The target is a phage repressor from Enterobacterales, possibly a single domain of it: MKEMSERIKQRRLELKMTQQALAKKAGVNRVTVTGWEKGDYQPNGANLQALASALETSPIWLVDGKEDPISNVSFLKFNRSSGEYPLISWVSAGNWSEAVEPYHRKSIDTWYETTVHCSEESFWLEVKGDSMTSPSGLSIPEGMIILVDPAVEVVSGKLVVAKLESENEVTFKQYIVDAGNHYLKPLNPQYRLIPINGNCKIVGVVVDAKIAHLP

The starting design is a helical minibinder of 94 residues: SPADERARARFIERLRRVRERAERGEITPDTAHIRVIVLFLRFRHRARGEPGLADRLLPIIQELIRAFAAARNEREQREVVLRAADRLLAVASQ

Modelled complex:
Amino acid sequence: MKEMSERIKQRRLELKMTQQALAKKAGVNRVTVTGWEKGDYQPNGANLQALASALETSPIWLVDGKEDPISNVSFLKFNRSSGEYPLISWVSAGNWSEAVEPYHRKSIDTWYETTVHCSEESFWLEVKGDSMTSPSGLSIPEGMIILVDPAVEVVSGKLVVAKLESENEVTFKQYIVDAGNHYLKPLNPQYRLIPINGNCKIVGVVVDAKIAHLP
Amino acid sequence: SPADERARARFIERLRRVRERAERGEITPDTAHIRVIVLFLRFRHRARGEPGLADRLLPIIQELIRAFAAARNEREQREVVLRAADRLLAVASQ
Repeated sequence: MKEMSERIKQRRLELKMTQQALAKKAGVNRVTVTGWEKGDYQPNGANLQALASALETSPIWLVDGKEDPISNVSFLKFNRSSGEYPLISWVSAGNWSEAVEPYHRKSIDTWYETTVHCSEESFWLEVKGDSMTSPSGLSIPEGMIILVDPAVEVVSGKLVVAKLESENEVTFKQYIVDAGNHYLKPLNPQYRLIPINGNCKIVGVVVDAKIAHLP
Repeated sequence: SPADERARARFIERLRRVRERAERGEITPDTAHIRVIVLFLRFRHRARGEPGLADRLLPIIQELIRAFAAARNEREQREVVLRAADRLLAVASQ
């Protein structure tokens, strides 16, 4: 475990600050920051709080090096809703021409919030059918909405929305890599795996799911 | 209004980032064109006092969708996305 002096220096460098800039932000002189980073003495009370704030972290992290969900000043900003995202039809996700029409009845008018950190390019889809309905474990039944983030890297195990080019259809499945082979796996065991062999484009990773309207 | 200015600035910032990553091959053209379209939809939703700008951007988005569907391979798809992004940035930055 690193010492506090090392954590102070490392964090300052991560934020690309000089010792003088950190001193100004923390309300101390530069010599004080130099002494902290050398380990000559430690920040106390108010100086510890000001230093943690200036380094965009928590006093607990500086003292102990433990990452804590509430130990970072910017943690609350990270956990806040990143705003609302549009509900898109499955037809529009396969053919975006309809989604952009400004004066048709199909213009987007339904937006939902999420507390999950996601890109601004994220959008909601409503689950159709039962291929992702499972009798055990993870189940995302028809009628739930899923938040699709096209900016998230696709790795094995992620839930994805993919376009099957031969069908010009968009589908919701689990992405699986097994022994070098790539598959779209339904969570419902009554459906077959879909091999990925270049006839499938990933639209995005599902990062949130919820029931839009409780009865 | 200040909200409209913030929405425009955010659209430009995010669109520039998508364009750069698509150019570097860090994201596929499929993903990039979807991200461009959704950024436009988000801008139009937020910038209610700027319907004129959204109206000027819309034909570029429609051409992106049409040209992307007509592109024969990934290289052509990337070119379509980059051209659309450049045109969108030029119009939005006026």

The site combines a hydrophobic patch around the target's Trp96, Ile108 and Trp111 with the acidic Glu84, Glu120 and Glu121. The binder lays helix 2 across this surface, supported by helices 1 and 3. All structures and binding effects here are computed estimates, and none has been tested by experiment.

What happens when H33G removes a side chain from the binder's helix 2?

Prediction: The mutant binds more tightly and becomes the running best. Histidine and glycine both only graze the target's Trp96, but the binder shifts. Its Asp30 gains hydrogen bonds to Trp96 and trades a salt bridge with target Lys201 for one with Lys163, while its Arg14 loses a bridge to target Glu120. Removing bulk may let the helix settle differently.

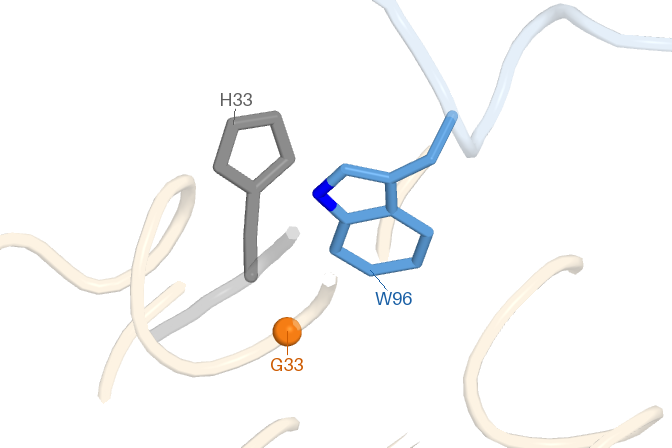
H33G beside target Trp96, with the old side chain in gray, the new residue in orange and the target in blue. Here and below, any dashes link polar atoms that lie close in one sampled model; the text goes by what most predictions agree on, which may be fewer bonds.

How does V38L+Q62K fare, with one substitution in helix 2 and one in helix 3?

Prediction: Binding is far weaker. Binder Val38 rests against the target's Glu121 and Phe123, and binder Gln62 brushes target His104. The mutant cannot be placed reliably, so its contacts cannot tell us which substitution is responsible.

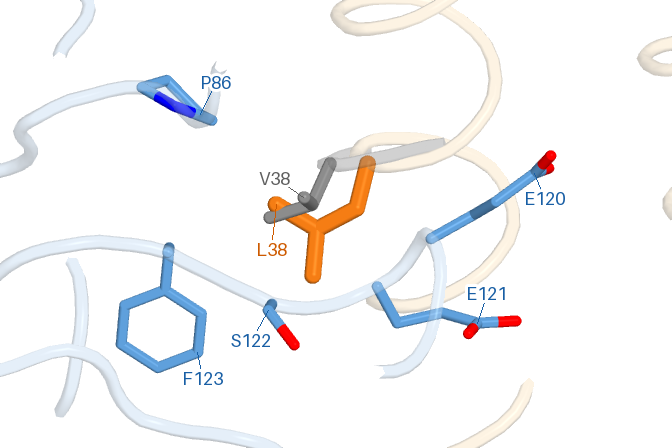
V38L near target Pro86, Glu120, Glu121, Ser122 and Phe123.

What does V38L do alone?

Prediction: It binds more weakly than the running best. Leucine keeps the contact with target Phe123 but loses Glu121. The binder shifts, separating its Ile37 from target Tyr103 and its Leu39 from target Glu120, although its Arg14 regains the salt bridge. In this setting, the longer side chain seems to disturb its neighbors' fit.

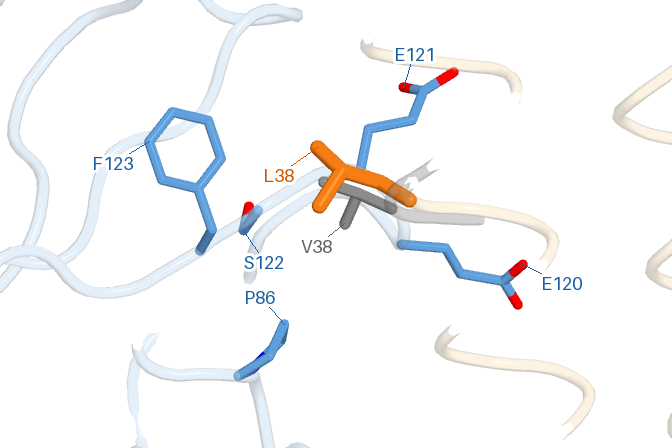
V38L alone, with target Glu121, Phe123 and their neighbors.

And what of I34M+V38L, which changes positions one helical turn apart?

Prediction: The pair binds more tightly, and both substitutions are carried forward. Where binder Ile34 meets only the target's Trp96, Met34 also reaches Ala93, Phe123 and Val203. Binder Leu38 now lies against both Glu121 and Phe123 of the target. Since V38L alone is unfavorable, methionine makes the difference between these two mutants, probably because its long, flexible side chain follows the hydrophobic surface better than branched isoleucine does.

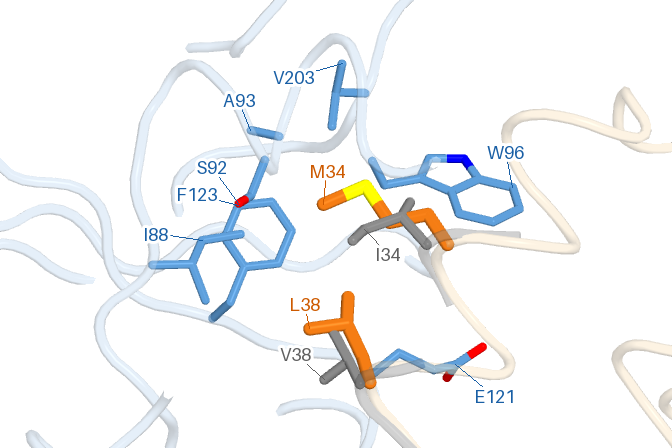
I34M+V38L among target Ala93, Trp96, Glu121, Phe123 and Val203.

What follows when L41F puts an aromatic ring farther along helix 2?

Prediction: Binding weakens, so leucine stays. Binder Leu41 touches the target's Tyr103 and Ile108, whereas phenylalanine keeps only Ile108. Binder Asp55 also loses its salt bridge to target Arg105, though binder His45 gains packing against target Glu84. The rigid ring may fit this space less comfortably.

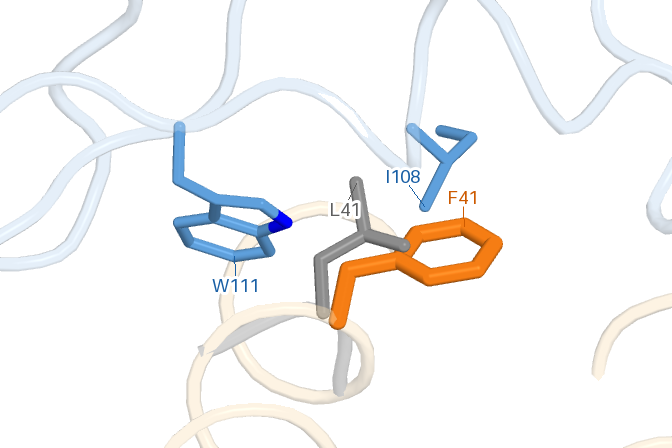
L41F with target Ile108 and Trp111, the earlier binder overlaid on the new pose.

How does the interface respond to R42M, which removes a charge from helix 2?

Prediction: Binding is about the same, and the running best stands. Binder Arg42 forms hydrogen bonds to the target's Tyr85 and the backbone of Ser82 and Glu84, plus a salt bridge to Glu120. Methionine gives these up, but stays against Tyr85 and Glu120 and adds Trp111. New nonpolar contact plausibly offsets the lost polar bonds.

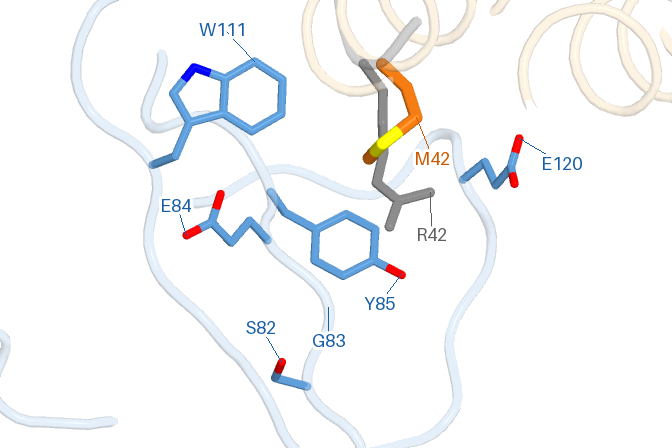
R42M with target Ser82, Glu84, Tyr85, Trp111 and Glu120.

What about Q62K by itself, adding a positive charge to helix 3?

Prediction: This mutant binds more weakly and is set aside. Neither glutamine nor lysine holds a persistent contact with the target here, so the contacts leave the loss unexplained.

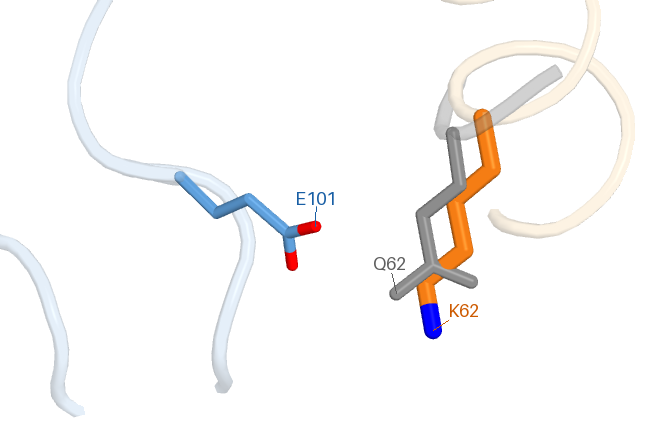
Q62K near target Glu101.

Where does L41F+H45R lead, with both substitutions on one face of helix 2?

Prediction: It leads to weaker binding. Binder Arg45 replaces histidine's hydrogen bond to target Glu84 with a salt bridge and remains against target Trp111. Binder Phe41 keeps both target Tyr103 and Ile108 this time, so losing Tyr103 cannot be the whole trouble with phenylalanine. The bridge from binder Asp55 to target Arg105 disappears again, as does the bond from binder Arg42 to target Ser82.

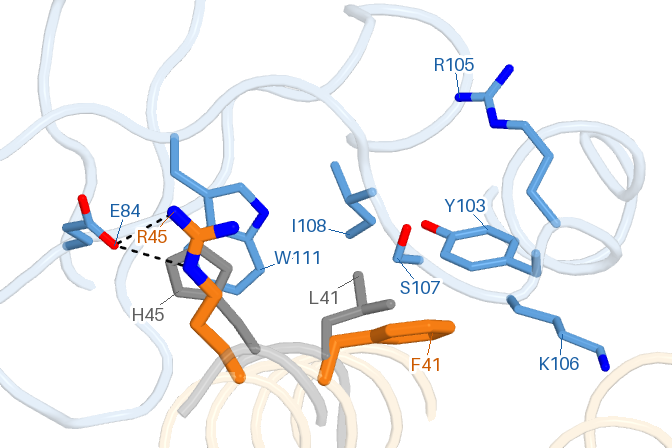
L41F+H45R with target Glu84, Tyr103, Arg105, Ile108 and Trp111.

What if H45Q exchanges that histidine ring for an amide?

Prediction: The mutant binds far more weakly. Like histidine, glutamine forms a hydrogen bond to target Glu84 and lies against Trp111. The losses appear elsewhere: binder Arg35, Leu39 and Arg42 let go of target Pro150, Glu120 and Ser82, respectively. The helix may be seated less well, although the local contacts do not explain so large a drop.

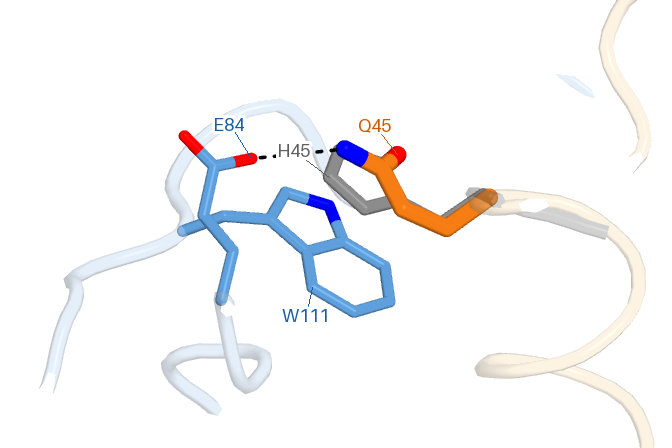
H45Q beside target Glu84 and Trp111.

How are two more positive charges in helix 2, L38R+H45K, received?

Prediction: Binding is much weaker, and no dependable bound arrangement emerges. In the running best, binder Leu38 sits against target Glu121 and Phe123, and binder His45 against target Glu84 and Trp111. Despite the nearby acids, burying a long charged side chain beside Phe123 could be costly, but neither substitution is tested alone.

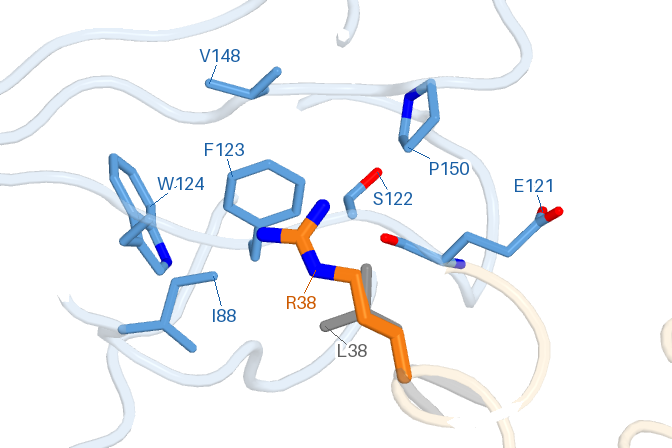
L38R overlaid on the earlier pose, among target Ile88, Glu121, Phe123, Trp124 and Pro150.

What comes of the opposite charges in G33E+H45R?

Prediction: This pair binds far more weakly than the running best. Binder Gly33 lies just within reach of target Trp96, and binder His45 bonds to target Glu84, but the mutant has no reliable pose to compare. Crowding near Trp96 is a reasonable guess, consistent with the earlier benefit of removing histidine from position 33.

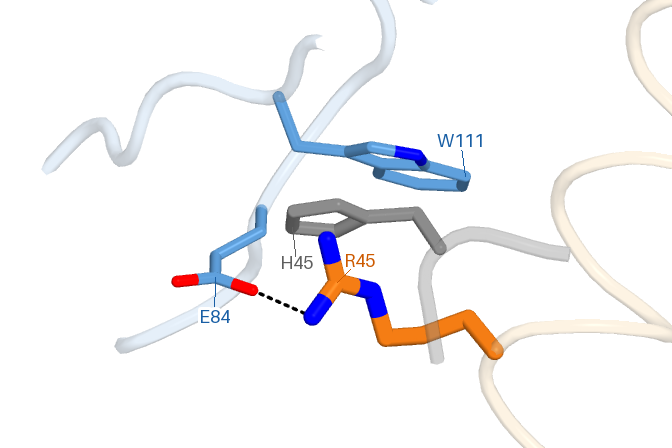
The H45R substitution of this pair, with target Glu84 and Trp111.

What is the effect of M34A, which leaves only a methyl group?

Prediction: Binding falls sharply, and the binder finds no convincing placement. Alanine is too short to span the target's Ala93, Trp96, Phe123 and Val203 as methionine does, which suggests that binder Met34 is a hydrophobic anchor.

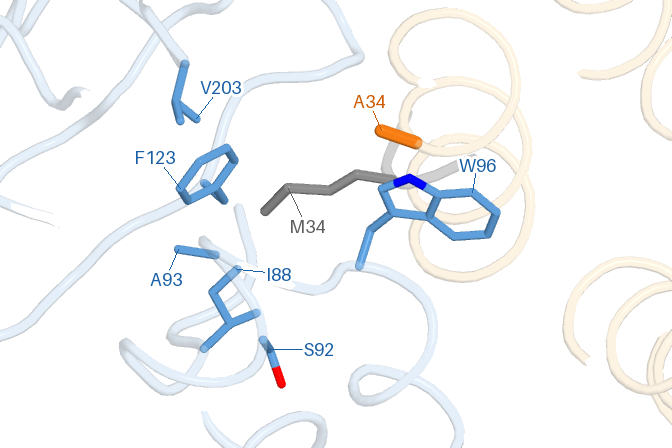
M34A among target Ala93, Trp96, Phe123 and Val203.

How does H45R behave without a partner?

Prediction: Binding is essentially unchanged, and histidine is retained. Arginine keeps the packing against target Trp111 and turns the hydrogen bond with Glu84 into a salt bridge. Its neutrality points to L41F and G33E as the likelier causes of the losses in their respective pairs.

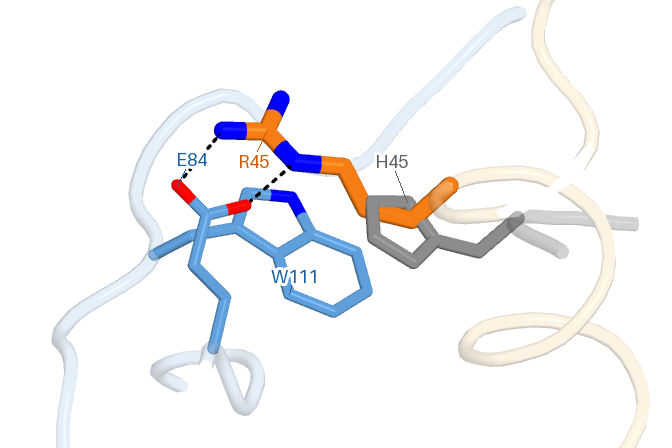
H45R alone, beside target Glu84 and Trp111.

What happens with D30I+F68W, which puts isoleucine in helix 2 and a larger ring in helix 3?

Prediction: The mutant binds much more weakly and has no trustworthy pose. In the running best, binder Asp30 makes hydrogen bonds to target Trp96 and a salt bridge to Lys201, while binder Phe68 covers target Trp96 and Ser97. Isoleucine's side chain cannot make polar bonds, and tryptophan may be too bulky. Either or both could be responsible.

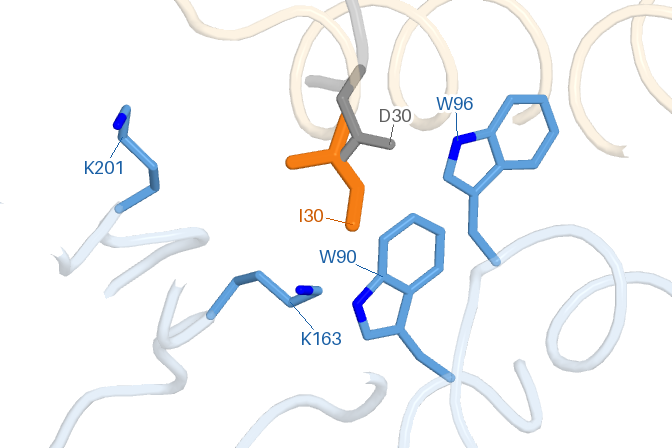
D30I with target Trp90, Trp96, Lys163 and Lys201.

And T31N, an exchange of small polar residues near the start of helix 2?

Prediction: It binds far more tightly and takes over as the running best. Threonine grazes target Lys201, whereas asparagine lightly touches Pro150 and Val203. Such faint contacts do not account for the size of the gain. The bridge from binder Asp55 to target Arg105 is lost here too, so its loss is a doubtful explanation for the L41F results.

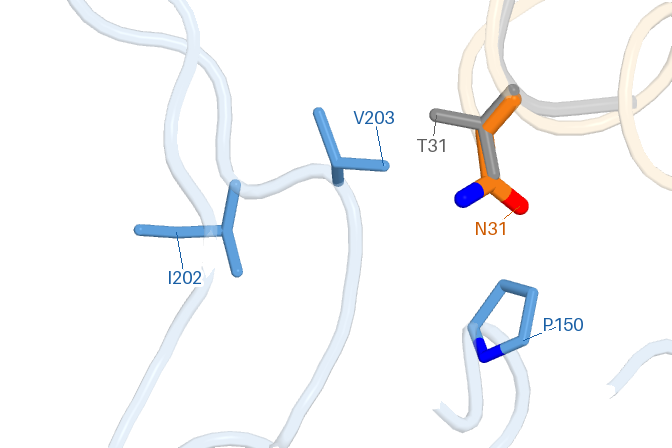
T31N with target Pro150, Ile202 and Val203, the earlier binder overlaid on the new pose.

What does R42M+Q77K do, pairing a familiar substitution with one in helix 4?

Prediction: Binding tightens, and both substitutions are kept. Binder Met42 lies against target Tyr85 and Trp111, giving up arginine's bonds to Glu84 and Glu120. Binder Gln77 has no lasting contact, and its replacement sits near target Lys201, a like charge that would ordinarily repel it. R42M alone is neutral in an earlier background and Q77K is never isolated, so neither can claim the gain.

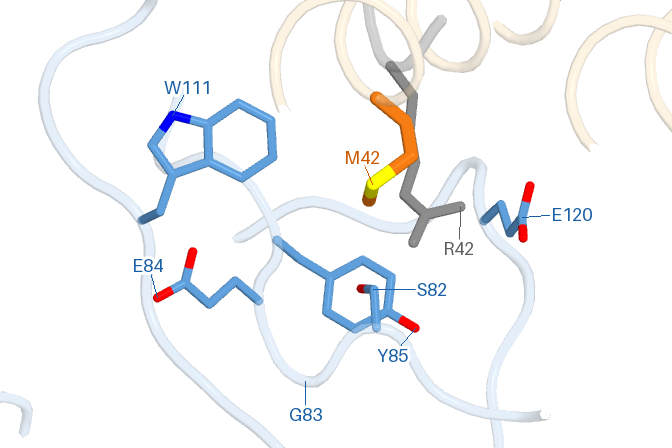
The R42M substitution of this pair, with target Glu84, Tyr85, Trp111 and Glu120.

What if V36A trims another side chain in helix 2?

Prediction: The mutant binds about as tightly as the running best and is not adopted. Neither valine nor alanine makes sustained contact with the target, which fits a position outside the binding face.

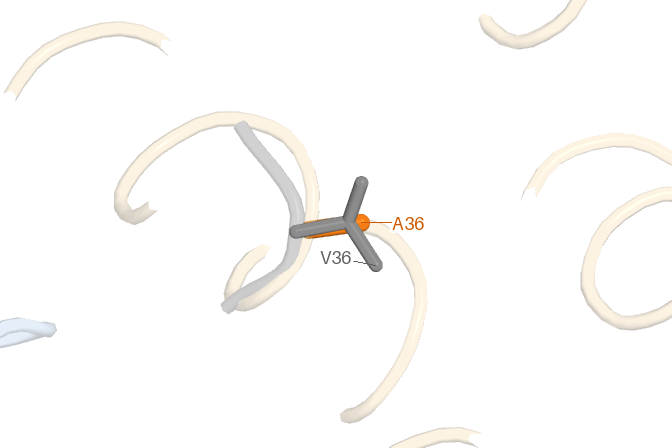
V36A, with no target residue close enough to be drawn.

How does Q62K fare in the present background?

Prediction: There is no appreciable change in binding, so glutamine stays. Glutamine skims target His104, and lysine skims both His104 and Glu101 without forming a salt bridge. Lysine at this peripheral position brings no predicted benefit in any background tried.

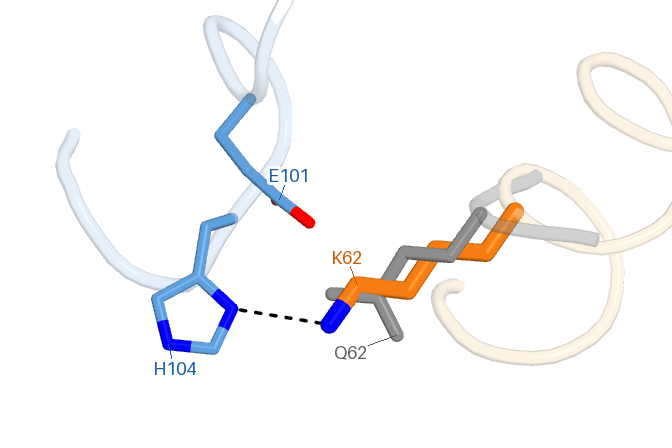
Q62K near target Glu101 and His104.

The best design overall carries T31N+H33G+I34M+V38L+R42M+Q77K: SPADERARARFIERLRRVRERAERGEITPDNAGMRVILLFLMFRHRARGEPGLADRLLPIIQELIRAFAAARNEREKREVVLRAADRLLAVASQ

It is predicted to bind far more tightly than the starting design, and its interface is modeled with confidence.

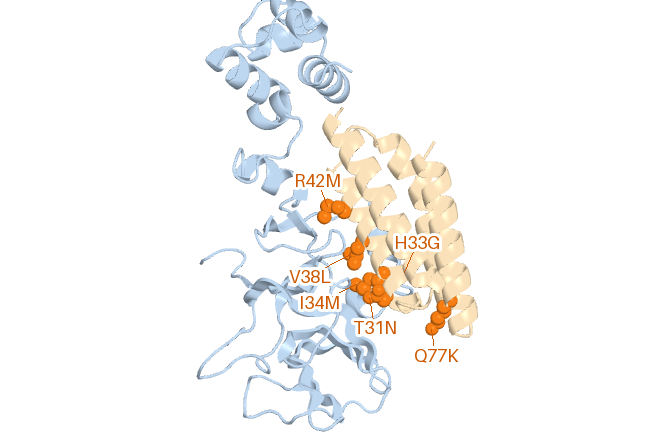
The final complex, with the target in pale blue, the binder in pale orange and the side chains that differ from the start as orange spheres.

What, then, does this target want from a binder? The predictions favor a helix with a closely fitted hydrophobic face. Its anchor appears to be a long, flexible Met34, reaching the target's Ala93, Trp96, Phe123 and Val203. Binder Leu38 works beside target Phe123 when Met34 accompanies it, binder Leu41 suits target Tyr103 and Ile108, and position 42 accepts methionine or arginine against target Tyr85. From helix 3, binder Ile65 and Phe68 help cover target Trp96.

Around that core, the predictions favor polar side chains and room for the helix to settle. The binder's Asp30 bonds to target Trp96, with glycine preferred nearby at position 33. Asparagine is strongly favored at 31, and in the final model it forms a hydrogen bond to the backbone of target Pro150, a possible reason for its value. Binder Arg10, Arg35 and Arg46 pair with the target's Glu120 or Glu121, while position 45 takes histidine or arginine against target Glu84 and Trp111.

In the binder, the predictions argue against alanine at 34, phenylalanine at 41 and glutamine at 45. With less certainty, because the evidence comes from paired substitutions, they also discourage glutamate at 33, arginine at 38 together with lysine at 45, and isoleucine at 30 together with tryptophan at 68.